Designing a minibinder against a Maritimibacter GNAT family N-acetyltransferase

Target sequence: MRALRRLVRRGRVRVARRGPRVVGFIAVADGEVHGLYLEPGVRGRGVGHCLIADAQARADRLGLWAHAANHRARRFYAANGFRPTAIGDGNDERLTELRFEWERA

Starting binder sequence: MKMKELFKFLEKMIEISPDGIEDVPEVTLNGPDLFIVPLSKKDKKKAKKLYKKFIKKNKPTKSQKKIFEILGLEE

Predicted complex (target, then binder):
């Protein structure tokens, strides 16, 4: 087993599907959530929780950046045990980002 | 690119590697199937060919490129 290959393989994309249709996915690498996306029609039906819980089952820590104006995402992550820990500086207030972190207790 | 195109691409990736299904706890009455999108060496050549055609029509954003890197498709 080569060390470089192991580091690359710590990345994972998990897909939520209903029948043949993809309804959401989560992309995680090295404890960072790089994407969590849901089809609009399935929001609020627990698919997002299922995806984040799957990531939490496989990691001791997870972190991500979310736009401060994205109040749905902020509520979602708070409801799933994430806490805001930092503010990303930007020259454009519309692009302000919040750092969210979760750790296994 | 638009998210519906990315979802369609992921559907095609699952068709290439259908053995990636894993059970997950049900969170709704008909909860989703969760997949790892793993690619065997054989399937990876086909997936990269599809990916190259896909990104000619659908330019990924910087964050979307990271998703394809995680899938092992970006070079």
């Amino acid at each position: 087993m080569r060390a470089l290959r192991r580091l690359v393989r710590r990345g994972r994309v998990r897909v939520a599907r209903r029948g043949p249709r993809v309804v959401g996915f989560i992309a995680v690498a090295d404890g960072e959530v790089h994407g969590l996306y849901l089809e609009p029609g399935v929001r609020g039906r627990g698919v997002g929780h299922c995806l984040i819980a799957d990531a939490q089952a496989r990691a001791d820590r997870l972190g991500l950046w979310a736009h401060a104006a994205n109040h749905r995402a902020r509520r979602f992550y708070a409801a799933n045990g994430f806490r805001p820990t930092a503010i990303g500086d930007g020259n454009d207030e519309r692009l302000t980002e919040l750092r969210f972190e979760w750790e296994r207790a | 690119m638009k998210m519906k195109e990315l979802f369609k691409f992921l559907e095609k990736m699952i068709e290439i590697s259908p053995d990636g299904i894993e059970d997950v706890p049900e969170v709704t009455l008909n909860g989703p199937d969760l997949f790892i999108v793993p690619l065997s060496k054989k399937d990876k050549k086909k997936a990269k060919k599809l990916y190259k055609k896909f990104i000619k029509k659908n330019k990924p954003t910087k964050s979307q490129k990271k998703i394809f890197e995680i899938l092992g498709l970006e070079e």

All structures and binding outcomes here are computational predictions, and none has been measured.

1. The E11Y variant is predicted to underperform the parent sequence, here the starting binder. Glu11, in the binder's first helix, lies against target Arg21 and Val22 and hydrogen-bonds to the Val22 backbone. With tyrosine, no reliable binding pose emerges. A bulky ring may fit poorly where a flexible, charged side chain sat. The mutation is dropped.

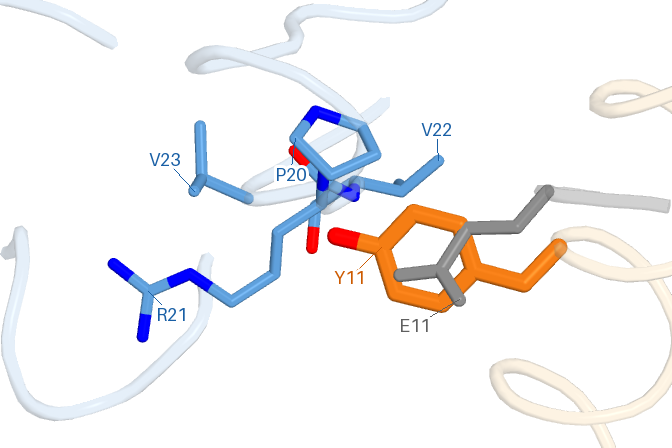
E11Y overlaid on the earlier pose near target Arg21 and Val22, with the old side chain gray, the new one orange and target residues blue. Only one of the repeated predictions is pictured each time, with dashes for its possible hydrogen bonds; the text follows the consensus of the predictions, so the two can differ.

2. The L71W change hurts predicted binding. Leu71, in the binder's third helix, rests on target Val13, and the variant cannot be placed with confidence. Tryptophan is also hydrophobic but much larger, so the likely problem is room. Leucine stays.

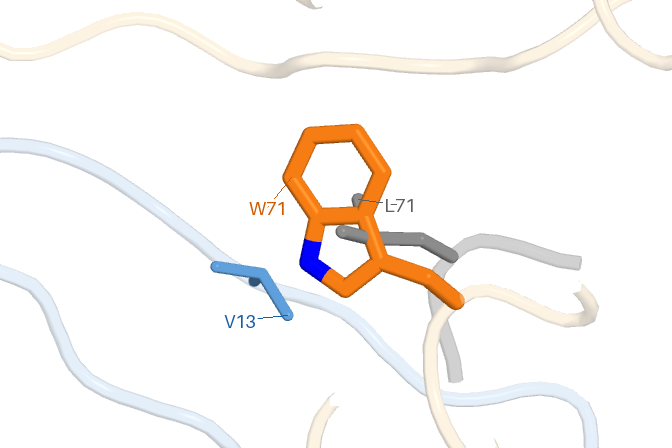
L71W beside target Val13.

3. For F7N+V27M+I67T, the computed effect on binding is unfavorable, and the pose becomes uncertain. Binder Phe7 covers target Val22 through Phe25 and Tyr37 through Glu39, binder Ile67 touches target Phe25, and Val27 sits in a binder loop without a lasting contact. Making two hydrophobic contact residues smaller and polar plausibly costs packing, though no single mutation can be blamed. All three are discarded.

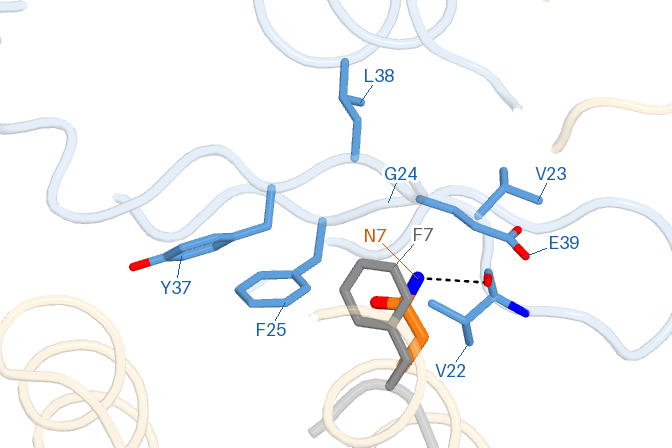
F7N among target Val22, Phe25, Tyr37 and their neighbors.

4. Relative to the parent sequence, E11K+F35Y+K66P strengthens the predicted association. Binder Lys11 keeps the contact with target Val22 and trades those with Arg21 and the Val22 backbone for a salt bridge to Glu39. In the binder's strand, Phe35 paired with the backbone of target Val15 and lay against Arg17, whereas Tyr35 only grazes them in this model. Pro66, in the third helix, touches target His34 as lysine did. The pose shifts: binder Ile14 gains target Val22, Ile67 moves from Phe25 to His34, Phe7 loses Leu38, and Ile70 loses Ala27. The salt bridge is an appealing explanation, but it is not tested alone. This variant becomes the parent sequence.

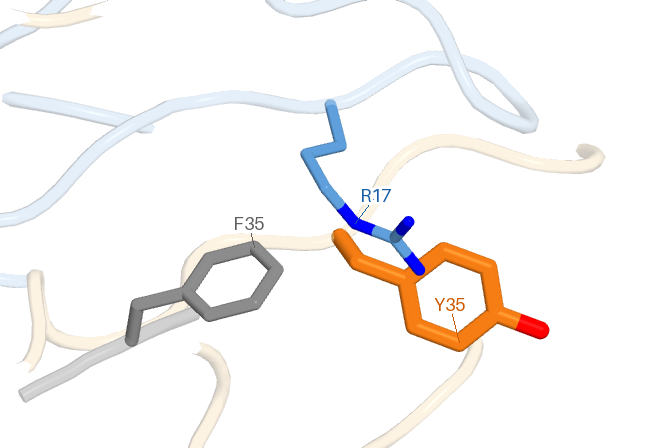
F35Y near target Arg17, with the old binder overlaid on the new pose.

5. What M3D+L10E+S63Q does to predicted binding is weaken it sharply, leaving no dependable pose. In the binder's first helix, Met3 contacts target Phe25, Gly35 and Tyr37, and Leu10 also leans on Phe25. Binder Ser63 only brushes target His34. Two carboxylates facing an aromatic patch would be costly to strip of water, which may explain the loss. The parent sequence stands.

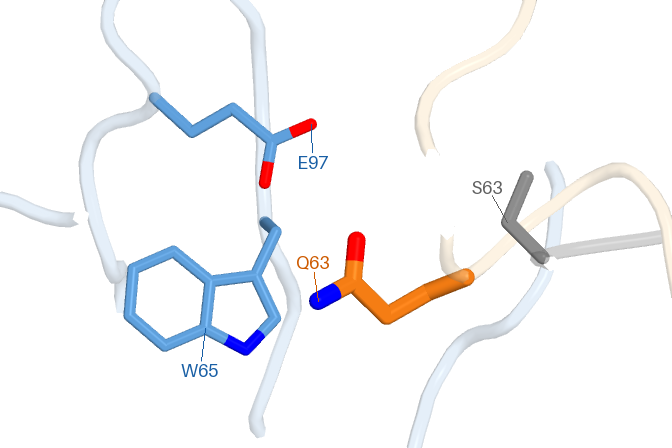
S63Q with target Trp65 and Glu97.

6. With L10H+I21V+P38G, the binder's modelled hold on the target loosens greatly, and its placement is unresolved. Of the three original residues, only Leu10 makes a firm contact, with target Phe25. In the binder's loops, Ile21 skims target Arg17 and Pro38 has no steady partner. A polar histidine may suit Phe25 poorly, and glycine may make its loop too flexible, but these effects cannot be separated. None is kept.

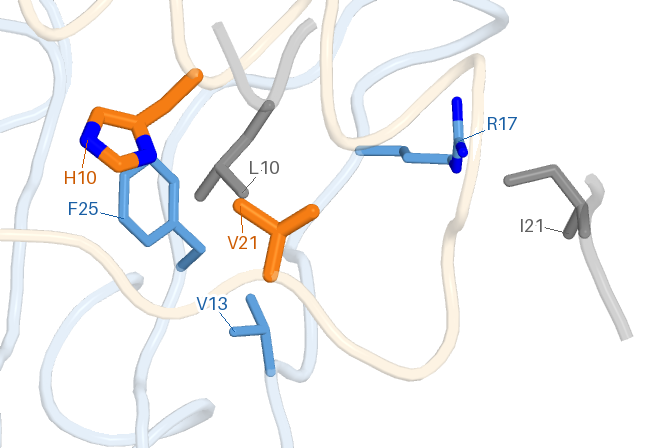
L10H and I21V with target Val13, Arg17 and Phe25.

7. The I36E variant's predicted binding parallels that of the parent sequence. Ile36, in the binder's strand, hardly reaches target Arg14, while glutamate lies against both Arg12 and Arg14 and forms a salt bridge with Arg12. The charges match, yet an exposed ion pair often gains little over contact with water. Isoleucine is retained.

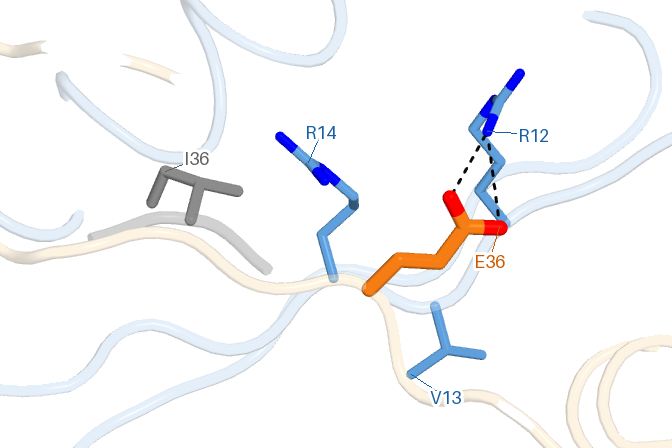
I36E near target Arg12 and Arg14, with the old binder overlaid on the new pose.

8. The L10E change is predicted to hurt binding. Binder Leu10 packs against target Phe25, and glutamate gives no trustworthy pose. This isolates one mutation from round 5 and suggests that the site needs a nonpolar side chain. The loss is smaller here, so M3D or S63Q probably added to the earlier one. Leucine remains.

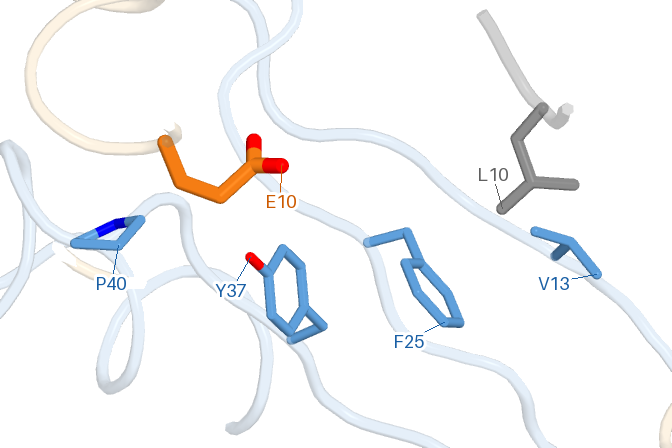
L10E overlaid on the earlier pose near target Val13, Phe25 and Tyr37.

9. For P38K, the computed effect on binding is strongly favorable. Neither proline nor lysine at this loop position, just after the binder's strand, contacts the target steadily. Elsewhere, binder Leu34 gains target Arg14 and binder Thr61 gains target Glu93. The contacts do not readily explain so large a gain, although an indirect effect on the binder's backbone is possible. The variant becomes the parent sequence.

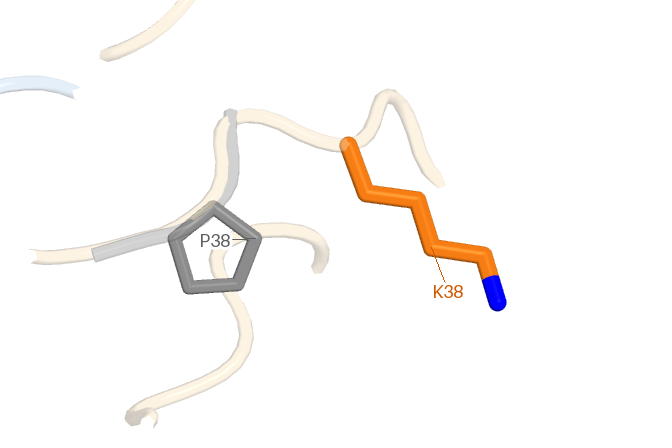
P38K with the old binder overlaid on the new pose and no target residue close enough to draw.

10. Relative to the parent sequence, F7K+Y35P+K62D greatly weakens the predicted association, and no convincing pose is found. In the parent, binder Phe7 covers the patch around target Phe25, Tyr35 pairs with the backbone of target Val15 and rests on Arg17, and Lys62 in the third helix touches target Asn91. Lysine brings charge to a largely nonpolar site, and proline lacks the backbone NH used in strand pairing. Either could matter, as could the charge reversal at 62. The set is dropped.

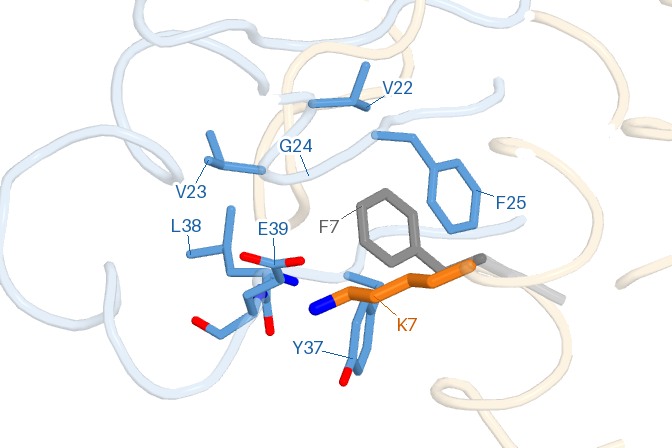
F7K overlaid on the earlier pose near target Val22, Phe25 and Tyr37.

11. What F7H+V37I+K62P does to modelled binding is weaken it. Binder His7 touches the same residues as phenylalanine and adds a hydrogen bond to target Glu39. Binder Ile37 preserves valine's backbone pairing with target Val13 and its packing on Val13 and Val15. Pro62 loses the contact with target Asn91. That loss or histidine's greater polarity could be responsible, and the extra hydrogen bond evidently does not compensate. The parent sequence is unchanged.

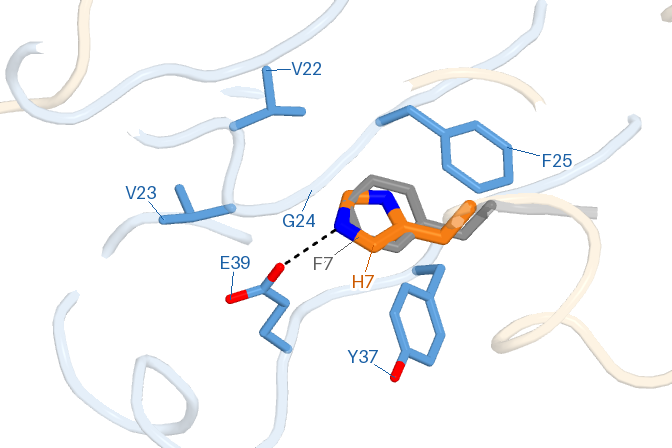
F7H with target Phe25, Tyr37, Glu39 and nearby residues.

12. With L10I, the binder's predicted hold on the target tightens. Leucine at binder position 10 now touches target Val13 and Phe25, and isoleucine does the same. Since the partners are identical, the gain may come from a better fit of the branched side chain between them. This becomes the parent sequence.

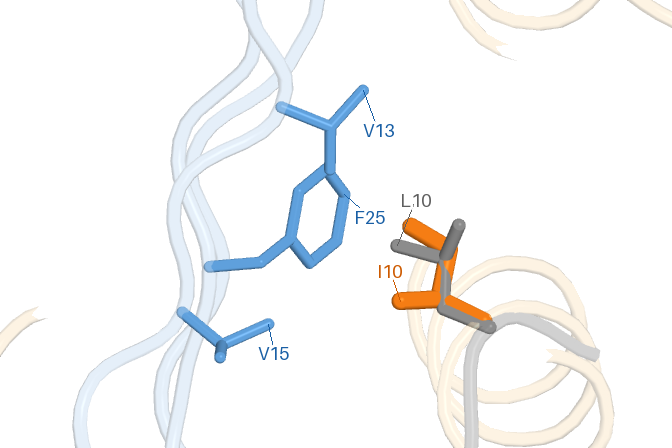
L10I with target Val13, Val15 and Phe25.

13. The Y35W variant is expected to bind about as well as the parent sequence. Both binder residues hydrogen-bond through their backbone to target Val15 and lie against Arg17. Either aromatic ring can offer a flat face to arginine, and the larger one apparently adds nothing. Tyrosine stays.

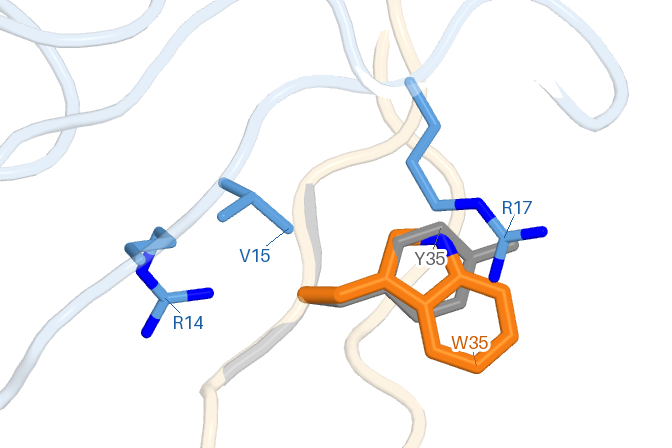
Y35W with target Arg14, Val15 and Arg17.

14. The D33S change is neutral for predicted binding. Position 33 of the binder's strand pairs with target Arg17 backbone to backbone, a bond that serine preserves. The separate contact between binder Thr61 and target Glu93 disappears without evident cost. The negative charge seems dispensable, but the mutation is not adopted.

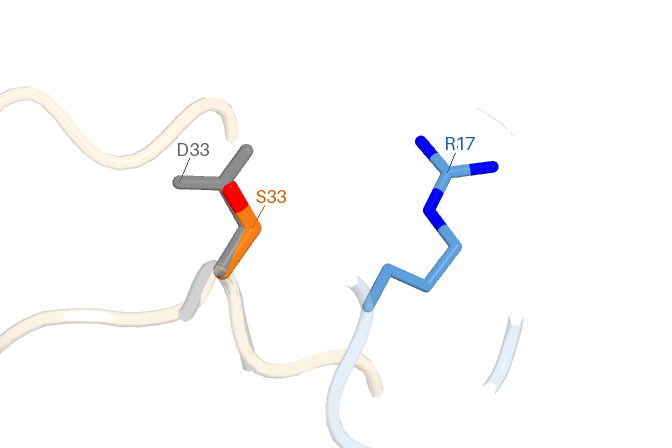
D33S beside target Arg17.

15. For D33Y, the computed effect on binding is neutral. Binder Tyr33 makes the same backbone bond to target Arg17. Acidic, small and aromatic residues all fare alike here, suggesting that the main chain does the work. Aspartate is kept.

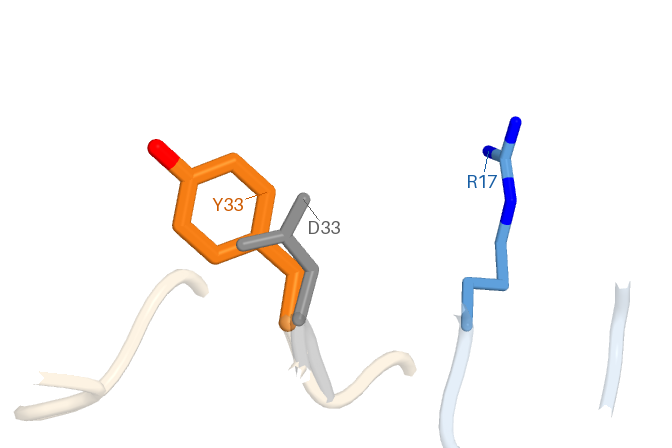
D33Y beside target Arg17.

16. Relative to the parent sequence, F7I markedly weakens the predicted association. Binder Ile7 still touches target Val22, Gly24, Phe25 and Tyr37 but no longer reaches Val23 or Glu39. Along the same helix, Met3 loses target Leu36, Ile10 loses Val13, and Ile14 loses Val22. Hydrophobicity alone seems insufficient: the broad, flat phenyl ring probably helps seat the whole helix. Phenylalanine remains.

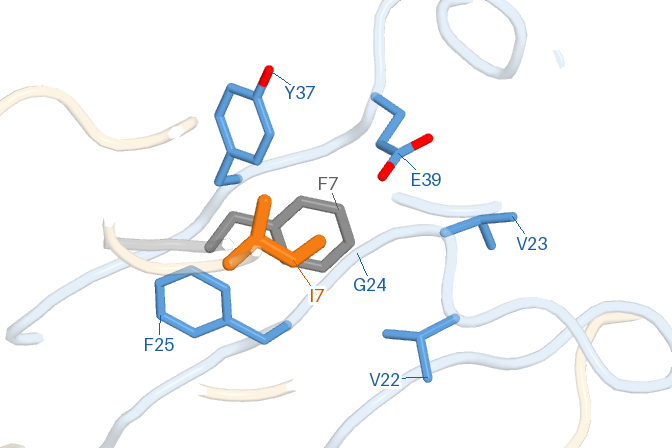
F7I with target Val22 through Phe25, Tyr37 and Glu39.

17. What Y35N does to expected binding is weaken it severely. Binder Asn35 holds neither the backbone bond to target Val15 nor the packing on Arg17, and the pose shifts. Binder Pro32 leaves target Ala16 and Val47, and Met3 leaves Leu36. New contacts, from binder Ile21 to target Arg17, Leu29 to Asp54 and Leu34 to Val13, do not make up for this. Asparagine could in principle form the backbone bond, so the aromatic ring probably helps keep the strand in place. The mutation is discarded.

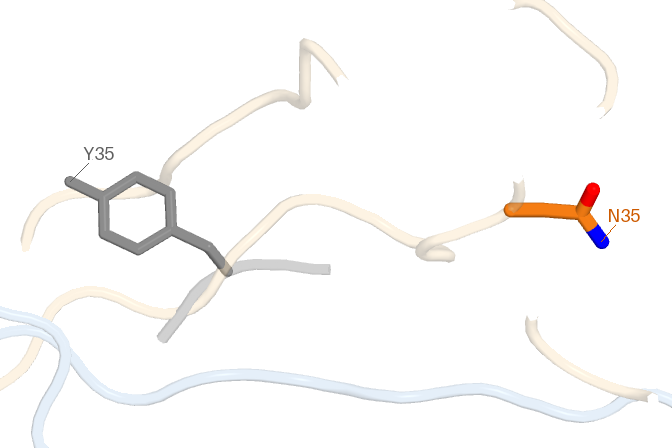
Y35N with the old binder overlaid on the new pose and no target residue near enough to draw.

18. With Y35P, the binder's modelled hold on the target loosens sharply. Binder position 35 again loses target Val15 and Arg17, the pose moves, and Met3 and Pro32 lose the same partners as in round 17. A salt bridge appears between binder Asp33 and target Arg12 without rescuing the design. Proline lacks both an aromatic ring and a backbone NH, which likely explains the result and may account for much of round 10. Tyrosine is retained.

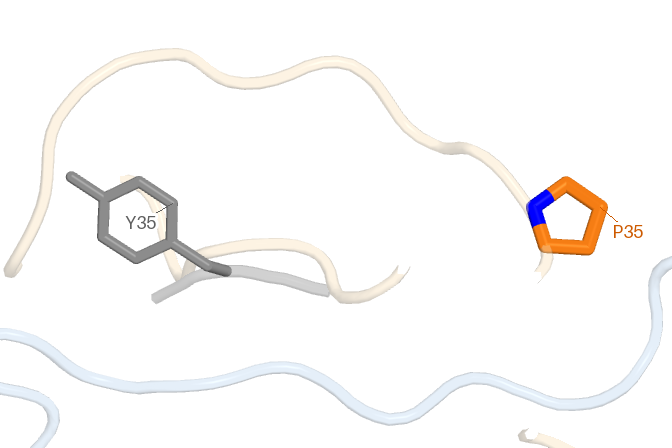
Y35P with the old binder overlaid on the new pose and no target residue within drawing range.

19. The E26Y+I67M+L71Y variant is predicted to fall far below the parent sequence, with no credible pose. Glu26, in a binder loop, forms a salt bridge with target Arg58 while sitting near the like-charged Asp54. Binder Ile67 contacts target Ala27 and His34, and Leu71 contacts Val13. Tyrosine at 26 removes both the attraction and the repulsion, methionine at 67 is more flexible, and a ring at 71 recalls round 2. Their shares of the loss are unknown, and none is carried forward.

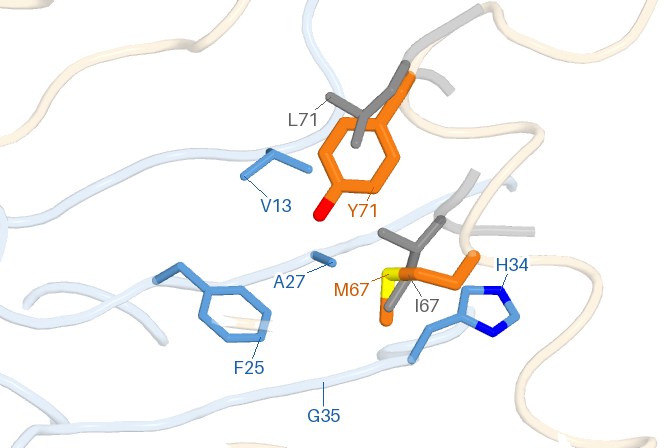
I67M and L71Y with target Val13, Phe25, Ala27 and His34.

The best design comes from round 12 and carries L10I+E11K+F35Y+P38K+K66P. It has a confidently modelled interface and is predicted to bind far better than the starting binder.

Final sequence: MKMKELFKFIKKMIEISPDGIEDVPEVTLNGPDLYIVKLSKKDKKKAKKLYKKFIKKNKPTKSQKPIFEILGLEE

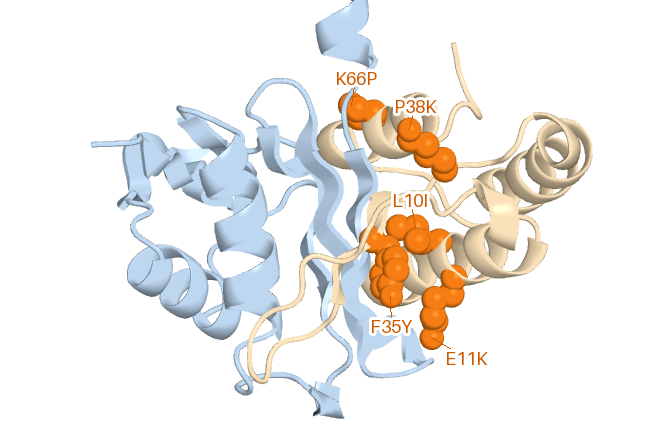
The final complex, with the target pale blue, the binder pale orange and side chains that differ from the start as orange spheres.

The predictions favor a binder whose first helix covers the target's surface around Val13, Val22, Phe25 and Tyr37. This calls for phenylalanine at binder position 7 and an aliphatic residue at 10, preferably isoleucine. Met3 extends the patch and Lys11 pairs with target Glu39, though neither is tested alone.

They also favor a strand whose positions 33, 35 and 37 pair with the backbone of target Arg17, Val15 and Val13. Position 35 does best with an aromatic side chain, while 33 and 36 tolerate the substitutions tried. Just beyond the strand, lysine is strongly preferred to proline at 38, for reasons the contacts leave open. In the binder's third helix, Ile67, Ile70 and Leu71 supply aliphatic packing, and residues 61 to 63 meet the target's loop around Asn91.

The predictions argue against charge or polarity at binder positions 7 and 10, isoleucine at 7, asparagine or proline at 35, tyrosine at 11, and large rings at 71.